The site on bacterial ribosomal protein uL18 posed a mixed chemical problem. A helix bearing long, positively charged side chains lay beside aromatic rings and loops with exposed backbone, so a binder had to cover nonpolar surface while leaving charges and hydrogen-bonding groups satisfied. All structures and binding outcomes here were computed, and none was measured.

Target sequence: MSYKNENLSPRQYRQRRVRKKVRGTSERPRLCVFRSTNHIYVQAIDDETGVTLASASSREKGFEVPAAEGESADGRKIRAGAKVGEEIAKRLQEKGVGAVVFDRNGFLYHGRVKAVAQGARKGGLAF

Starting nanobody: QLQLQESGPGLVKPSETLSLTCTVSGGSDSSGENYDSWIRQPPGKGLEWIGHINGSGTTNYNPSLKNRVTISVDTSKNQFSLKLSSVTAADTAVYYCARADSENENGRSRGQGTLVTVSS

The two are predicted to dock like this:
Amino acid sequence: MSYKNENLSPRQYRQRRVRKKVRGTSERPRLCVFRSTNHIYVQAIDDETGVTLASASSREKGFEVPAAEGESADGRKIRAGAKVGEEIAKRLQEKGVGAVVFDRNGFLYHGRVKAVAQGARKGGLAF
Amino acid sequence: QLQLQESGPGLVKPSETLSLTCTVSGGSDSSGENYDSWIRQPPGKGLEWIGHINGSGTTNYNPSLKNRVTISVDTSKNQFSLKLSSVTAADTAVYYCARADSENENGRSRGQGTLVTVSS
Repeated sequence: MSYKNENLSPRQYRQRRVRKKVRGTSERPRLCVFRSTNHIYVQAIDDETGVTLASASSREKGFEVPAAEGESADGRKIRAGAKVGEEIAKRLQEKGVGAVVFDRNGFLYHGRVKAVAQGARKGGLAF
Repeated sequence: QLQLQESGPGLVKPSETLSLTCTVSGGSDSSGENYDSWIRQPPGKGLEWIGHINGSGTTNYNPSLKNRVTISVDTSKNQFSLKLSSVTAADTAVYYCARADSENENGRSRGQGTLVTVSS
């Protein structure tokens, strides 16, 4: 036996590494993403105090992304990610916060996770 | 190494136009769409997004400022600029320029900031 790897899931391993490098403050909170099978969630966290400044998700009441012609279910989830990104940007701006540090939370920077970031930039967050 | 530097007057009189330029140097070609942004931090407050201009020339502005803001680009000089009209003391802040690439999860580059004071 010649290997020393820990028995973490690929996401848990990536999440542990990201936490070592990404920290938020009240002026530049950490925009942390969580992706489930059908939904995407974001929190803006001040790591110095542990306070969540704002959050948004595709599970919120009234959240809708109408299907587009010819769009796959995956494409619709990507657009939902972008809308969640735009919404967290709006909520942070209402609190006087215009910059974040993005935390992919052990997920790959791809698909819905990347769409959240792109939506957040379009919605008015610098990162 | 991409570098951004803000330049412009540090003192602006009330009712005049604040004008800043961001010069971008070094760095490599972007793999995605650029977002060239202006951000400011009033004394004792958080970072406020002013607006951006993207690679296609589309601008988006903070709704609270939108009637007073113009962001433009001069690609021949690798510069982008901010004009903020009709300034008051509330516009006193450290102003930062920043560039992000849509394909990167965090932008690498923000200028060091320049203080602009609005005062008689």

Numbering ran sequentially along each chain, without an antibody scheme. At the start, the binder's framework residues I39, L47 and W49 met target loops at G98, G124 and A126. Its third binding loop, CDR3, reached target F102, R104, Y109, K114, R121 and F127. Each trial edited the best design so far, called the template.

## Trial 1

The edits were E103->D, E105->P and R108->Y, all in CDR3. Binder E103 had formed a salt bridge with target K114, and E105 another with target R104 while lying against target F102 and Y109. Binder R108 had no lasting partner.

Introduced into the binder, these edits improved predicted affinity, giving a new template. D103 kept its salt bridge, P105 kept the aromatic contacts, and Y108 settled against target R28, A126 and F127. The added packing and a stiffer loop may have outweighed the lost bridge to target R104.

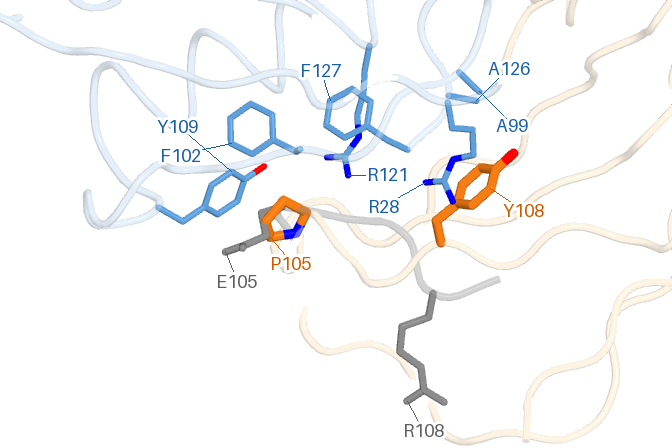
E105->P and R108->Y, with old side chains gray, new ones orange, and target residues including F102, Y109, A126 and F127 blue. Each close-up shows one of several predicted models, with close polar atoms joined by dashes; a bond that most other predictions lack is treated as absent in the text.

## Trial 2

G55->S in CDR2 accompanied S102->Q and N104->S in CDR3. G55 had no steady contact, S102 had a backbone hydrogen bond to target Y109, and N104 grazed target Y109 and R121.

After these edits, the binder was predicted to bind far more loosely, and the template stood. Q102 reached target Q118, and the S104 backbone bonded to target R121. These gains did not explain the decline.

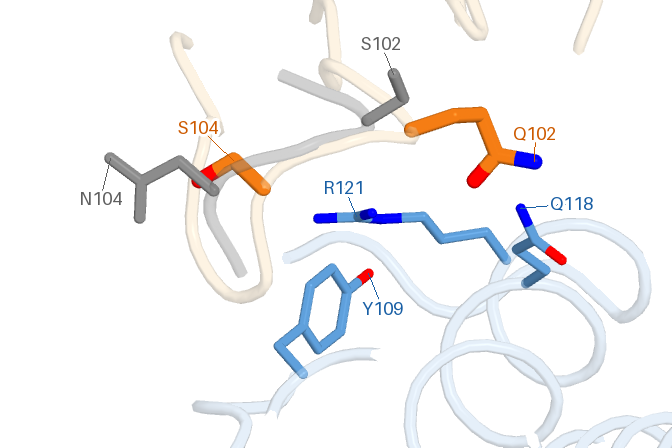
S102->Q and N104->S beside target Y109, Q118 and R121.

## Trial 3

N104->D and N106->R put charges into CDR3. N104 had brushed target Y109 and R121, while N106 had hydrogen-bonded to the backbone of target F102.

Edited this way, the binder was expected to bind much less strongly, so neither edit was kept. D104 stayed marginal and R106 found no steady partner, suggesting that the new charges brought nothing useful.

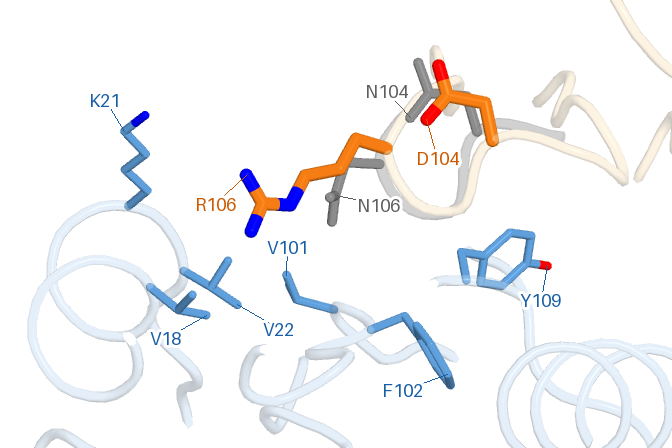
N104->D and N106->R near target K21, F102 and Y109.

## Trial 4

H52->W in CDR2 joined D103->Y and N104->W. H52 had rested on target R121, D103 had paired with target K114, and N104 had skimmed target Y109 and R121.

When these edits were applied, modelled binding weakened greatly, and the template was retained. No reliable binding arrangement emerged, perhaps because the larger rings could not fit together.

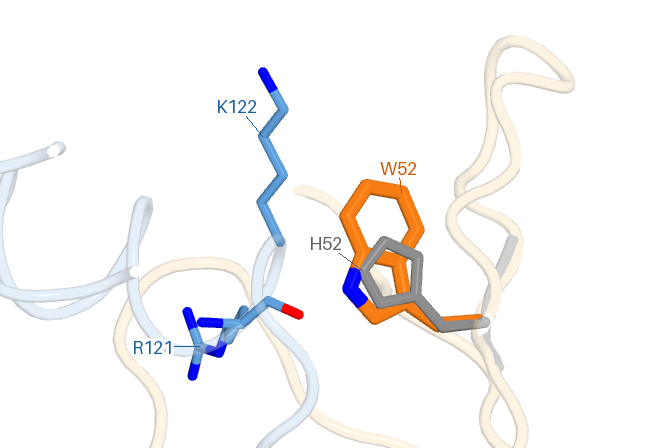
H52->W laid onto the template's pose, with target R121 and K122.

## Trial 5

The CDR3 edits were D101->P, N104->S and N106->H. The D101 backbone had bonded to target R121, N104 had made only glancing contacts, and N106 had bonded to the backbone of target F102.

Predicted affinity following these edits turned out higher, and this became the template. The backbones of P101 and S104 both bonded to target R121, while H106 only grazed target F102 and R104. Binder S102 lost its hydrogen bond and binder D103 its salt bridge. Proline may have compensated by holding the loop in shape, although no edit was tested alone.

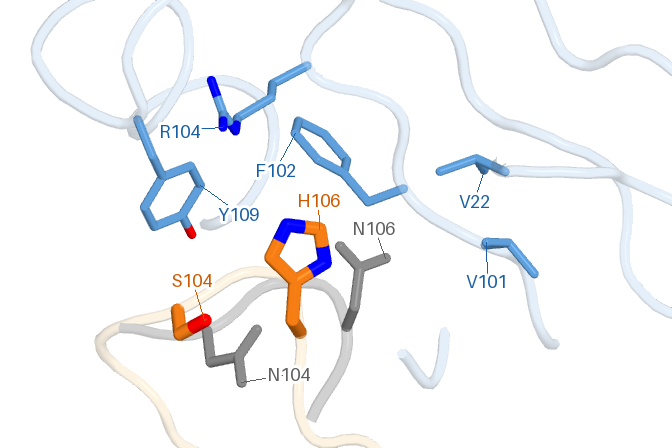
N104->S and N106->H near target F102, R104 and Y109.

## Trial 6

D29->I in CDR1 came with A100->I and P105->I in CDR3. D29 had no steady contact, A100 lightly touched target R121 and F127, and P105 lay against target F102 and Y109.

Introduced together, the isoleucines severely compromised predicted affinity and were dropped. The binder could not be placed confidently, possibly because the loop needed proline's constraint at 105.

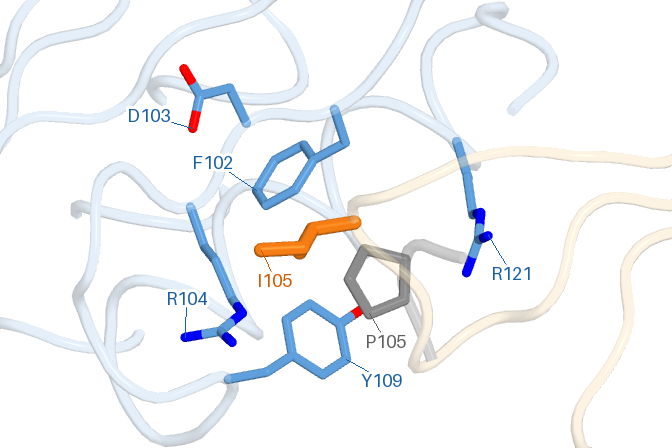
P105->I laid onto the template's pose, near target F102 and Y109.

## Trial 7

T58->S in CDR2 was combined with P101->I and S104->R. T58 had no lasting partner, whereas P101 and S104 held target R121 through their backbones.

After these edits, the binder was expected to bind far more loosely, leaving the template unchanged. No dependable pose was found. Arginine may have suited this positively charged surface poorly, and removing proline may have loosened the loop.

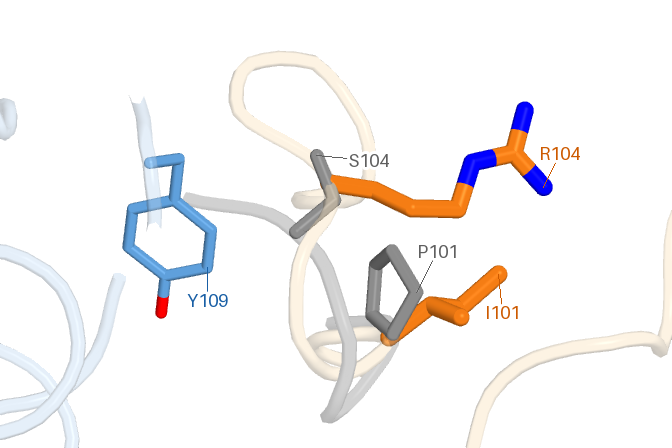
S104->R and P101->I laid onto the template's pose, with target Y109.

## Trial 8

The edits were D29->V, S104->Y and H106->N. D29 lacked steady contacts, the S104 backbone bonded to target R121, and H106 brushed target F102 and R104.

So edited, the binder was predicted to bind much less strongly and was set aside. Y104 kept the backbone bond and N106 regained its bond to target F102, but binder L47 lost its backbone pairing with target G98. The altered loop may have shifted the framework.

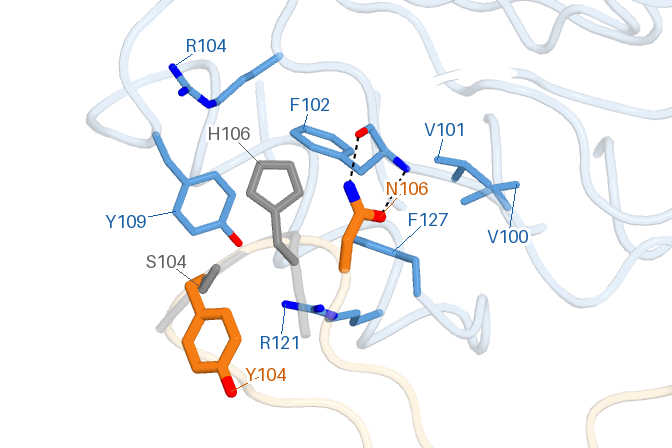
H106->N and S104->Y near target F102, Y109 and R121.

## Trial 9

A100->T, S102->V and D103->F changed lightly engaged CDR3 residues. A100 had grazed target R121 and F127, S102 target Y109 and R121, and D103 target Y109.

When these edits were applied, computed binding weakened sharply, and the template stayed. With no trustworthy pose, contacts offered no explanation.

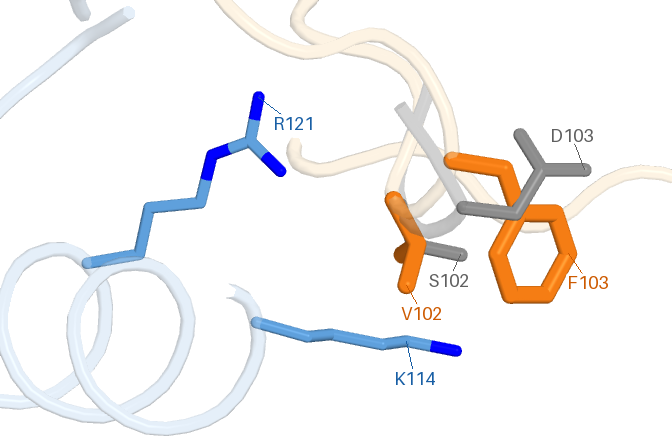
S102->V and D103->F laid onto the template's pose, with target K114 and R121.

## Trial 10

Y35->F in CDR1 and N60->Y in CDR2 accompanied S102->E. Y35 had leaned on target R121, N60 had skimmed target K122, and S102 had brushed target Y109 and R121.

Predicted affinity following these edits turned out far lower, and they were discarded. F35 still met target R121, the E102 backbone bonded to it, and Y60 lay against target K122. Nothing in these contacts accounted for the loss.

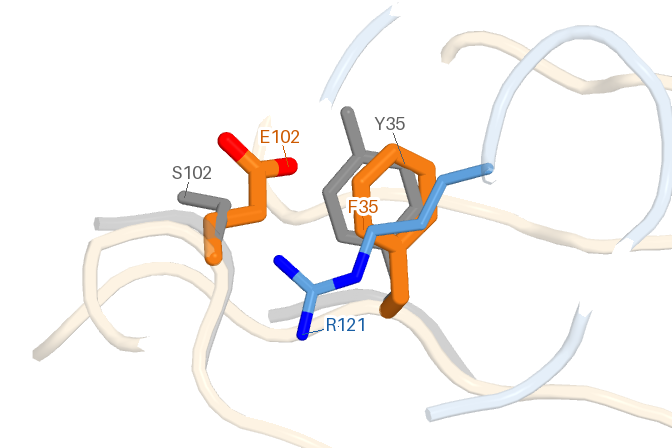
Y35->F and S102->E beside target R121.

## Trial 11

H52->Y came with S102->E and P105->V. H52 had lightly touched target R121 and K122, and S102 target Y109 and R121, while P105 sat against target F102 and Y109.

Introduced into the binder, these edits badly compromised modelled affinity, and the template held. The pose was uncertain. Valine, though nonpolar, lacks proline's backbone ring, which may have mattered.

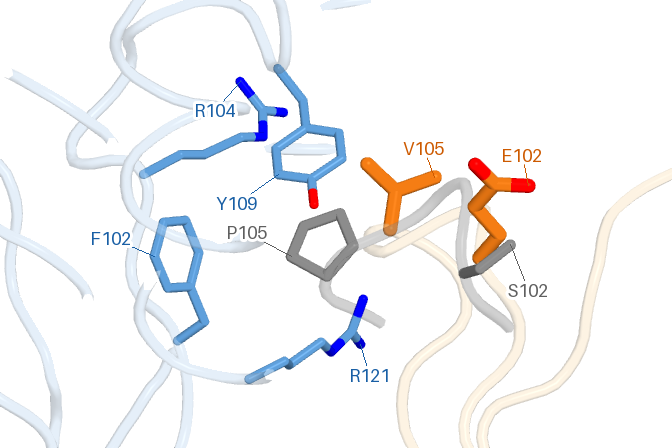
P105->V and S102->E laid onto the template's pose, near target F102, Y109 and R121.

## Trial 12

D103->Q, S104->F and P105->G rewrote a stretch that had grazed target Y109, bonded to target R121, and covered target F102 and Y109, respectively.

After these edits, much looser binding was predicted, and none was kept. No convincing complex formed. Glycine plausibly removed both packing surface and rigidity.

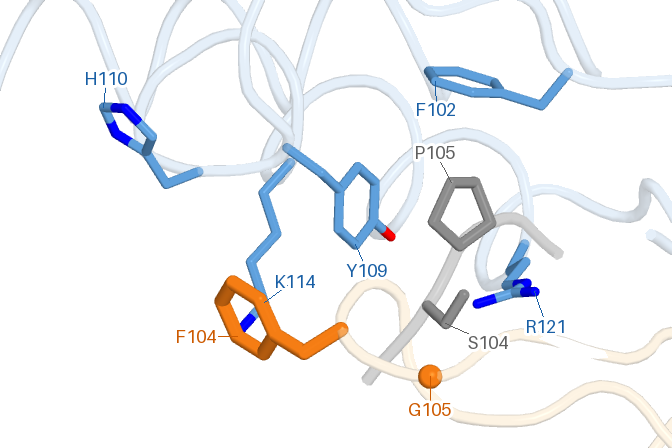
P105->G and S104->F laid onto the template's pose, near target F102, Y109 and R121.

## Trial 13

The edits were A100->G, D103->P and P105->D. A100 had skimmed target R121 and F127, D103 had skimmed target Y109, and P105 had rested on target F102 and Y109.

Edited thus, the binder was expected to bind far less strongly, and the template remained. Its placement was unresolved. Moving the proline may have reshaped the loop, and aspartate was probably a poor partner for aromatic faces.

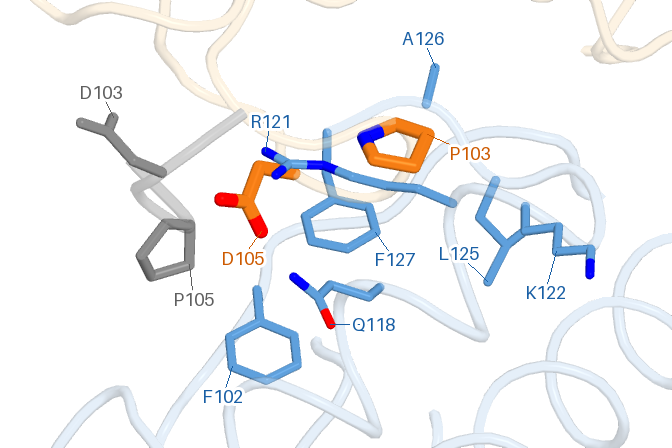
P105->D and D103->P laid onto the template's pose, near target F102, R121 and F127.

## Trial 14

P101->I was paired with S102->Q. The P101 backbone had bonded to target R121, and S102 had brushed target Y109 and R121.

When this pair was applied, predicted binding weakened greatly, so it was dropped. The binder adopted a different pose, with the I101 backbone bonded to target R28 and Q102 against target F127. This suggested that P101 had helped position the loop.

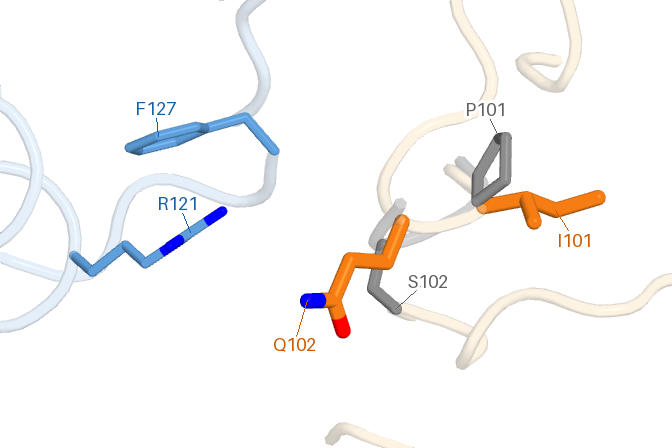
S102->Q and P101->I with target R121 and F127, the old binder laid onto the new pose.

## Trial 15

Y35->W, D103->Y and P105->F introduced larger aromatic groups. Y35 had lain on target R121, D103 had grazed target Y109, and P105 had covered target F102 and Y109.

Computed affinity following these edits turned out much lower, and the template was kept. No reliable pose appeared, with crowding one possible cause.

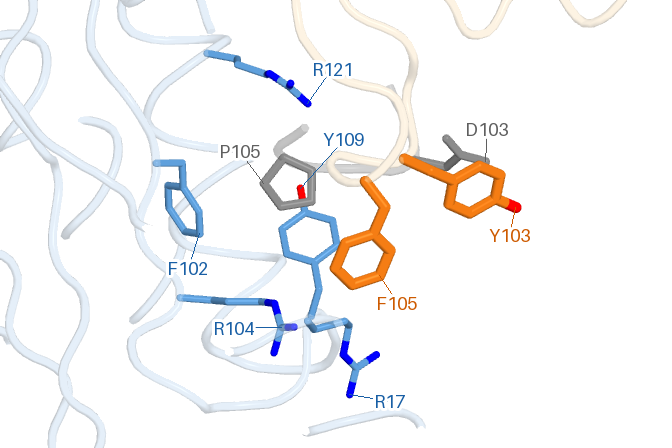
P105->F and D103->Y laid onto the template's pose, near target F102, R104 and Y109.

## Trial 16

A100->I and S102->Q enlarged two small CDR3 residues. Both had only grazed target R121, with A100 also brushing target F127 and S102 target Y109.

Introduced into the binder, the pair improved predicted affinity and entered the template. I100 nestled against target R121 and A126, while Q102 made only light contacts. Binder Y35 and H52 gained packing against target K122, although binder R110 lost a salt bridge with target E27. Isoleucine may have filled nonpolar space beside the arginine's hydrocarbon stem, but its effect was not isolated.

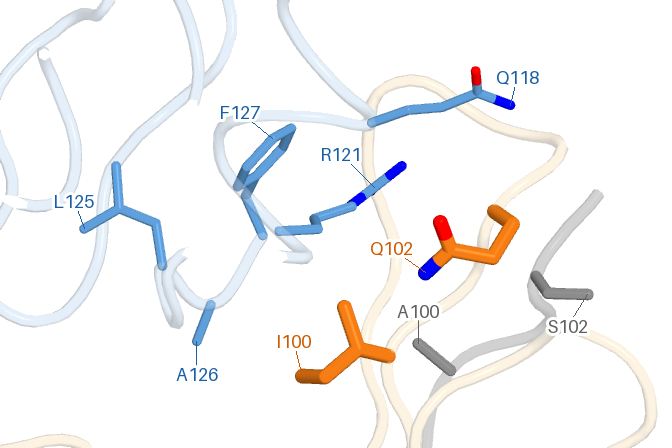
A100->I and S102->Q with target Q118, R121 and A126, the old binder laid onto the new pose.

## Trial 17

I100->T was paired with P101->I. I100 had pressed against target R121 and A126, and P101 had both touched and hydrogen-bonded to target R121.

After these edits, the binder was predicted to bind far more loosely, and the template stood. No dependable pose remained, perhaps because nonpolar packing and loop stiffness were reduced together.

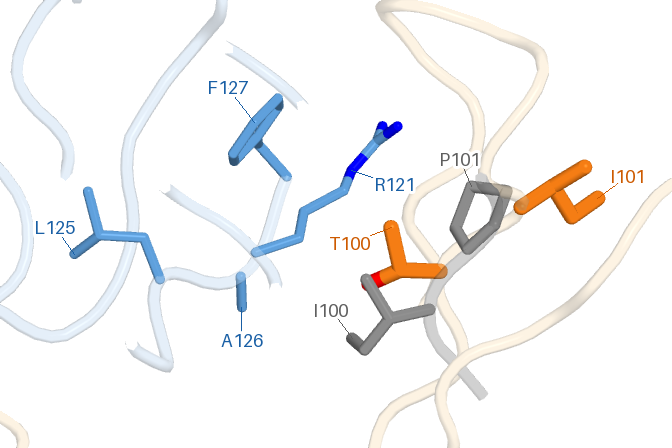
I100->T and P101->I near target R121, A126 and F127.

## The design and its site

The best design came from trial 16, and its predicted binding was far better than the starting nanobody's. It carried A100->I, D101->P, S102->Q, E103->D, N104->S, E105->P, N106->H and R108->Y.

Final sequence: QLQLQESGPGLVKPSETLSLTCTVSGGSDSSGENYDSWIRQPPGKGLEWIGHINGSGTTNYNPSLKNRVTISVDTSKNQFSLKLSSVTAADTAVYYCARIPQDSPHGYSRGQGTLVTVSS

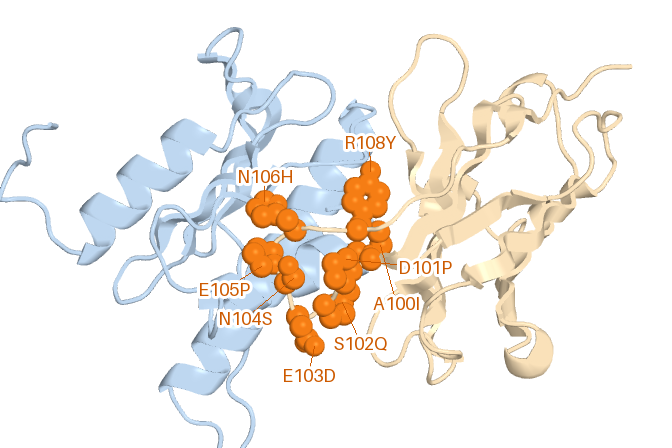
The final complex, with the target pale blue, the binder pale orange, and side chains that differ from the start as orange spheres.

The predictions favored surrounding target R121 with packing and backbone hydrogen bonds. Binder Y35, nonpolar I100 and rigid P101 lay against it, and the backbones of P101 and small S104 bonded to it. They also favored proline at binder 105 against target F102 and Y109, and tyrosine at binder 108 over target A126 and F127. The rings of binder Y35 and H52 met target K122, binder W49 covered target G123 and G124, and the binder's L47 backbone paired with target G98. The starting salt bridges appeared dispensable.

The predictions disfavored every variant that replaced either CDR3 proline, put a bulky or charged residue at binder 104, or placed threonine or glycine at binder 100. These preferences were inferred from grouped edits and depended on context, since A100->I, S102->Q and N104->S each also appeared in much poorer designs.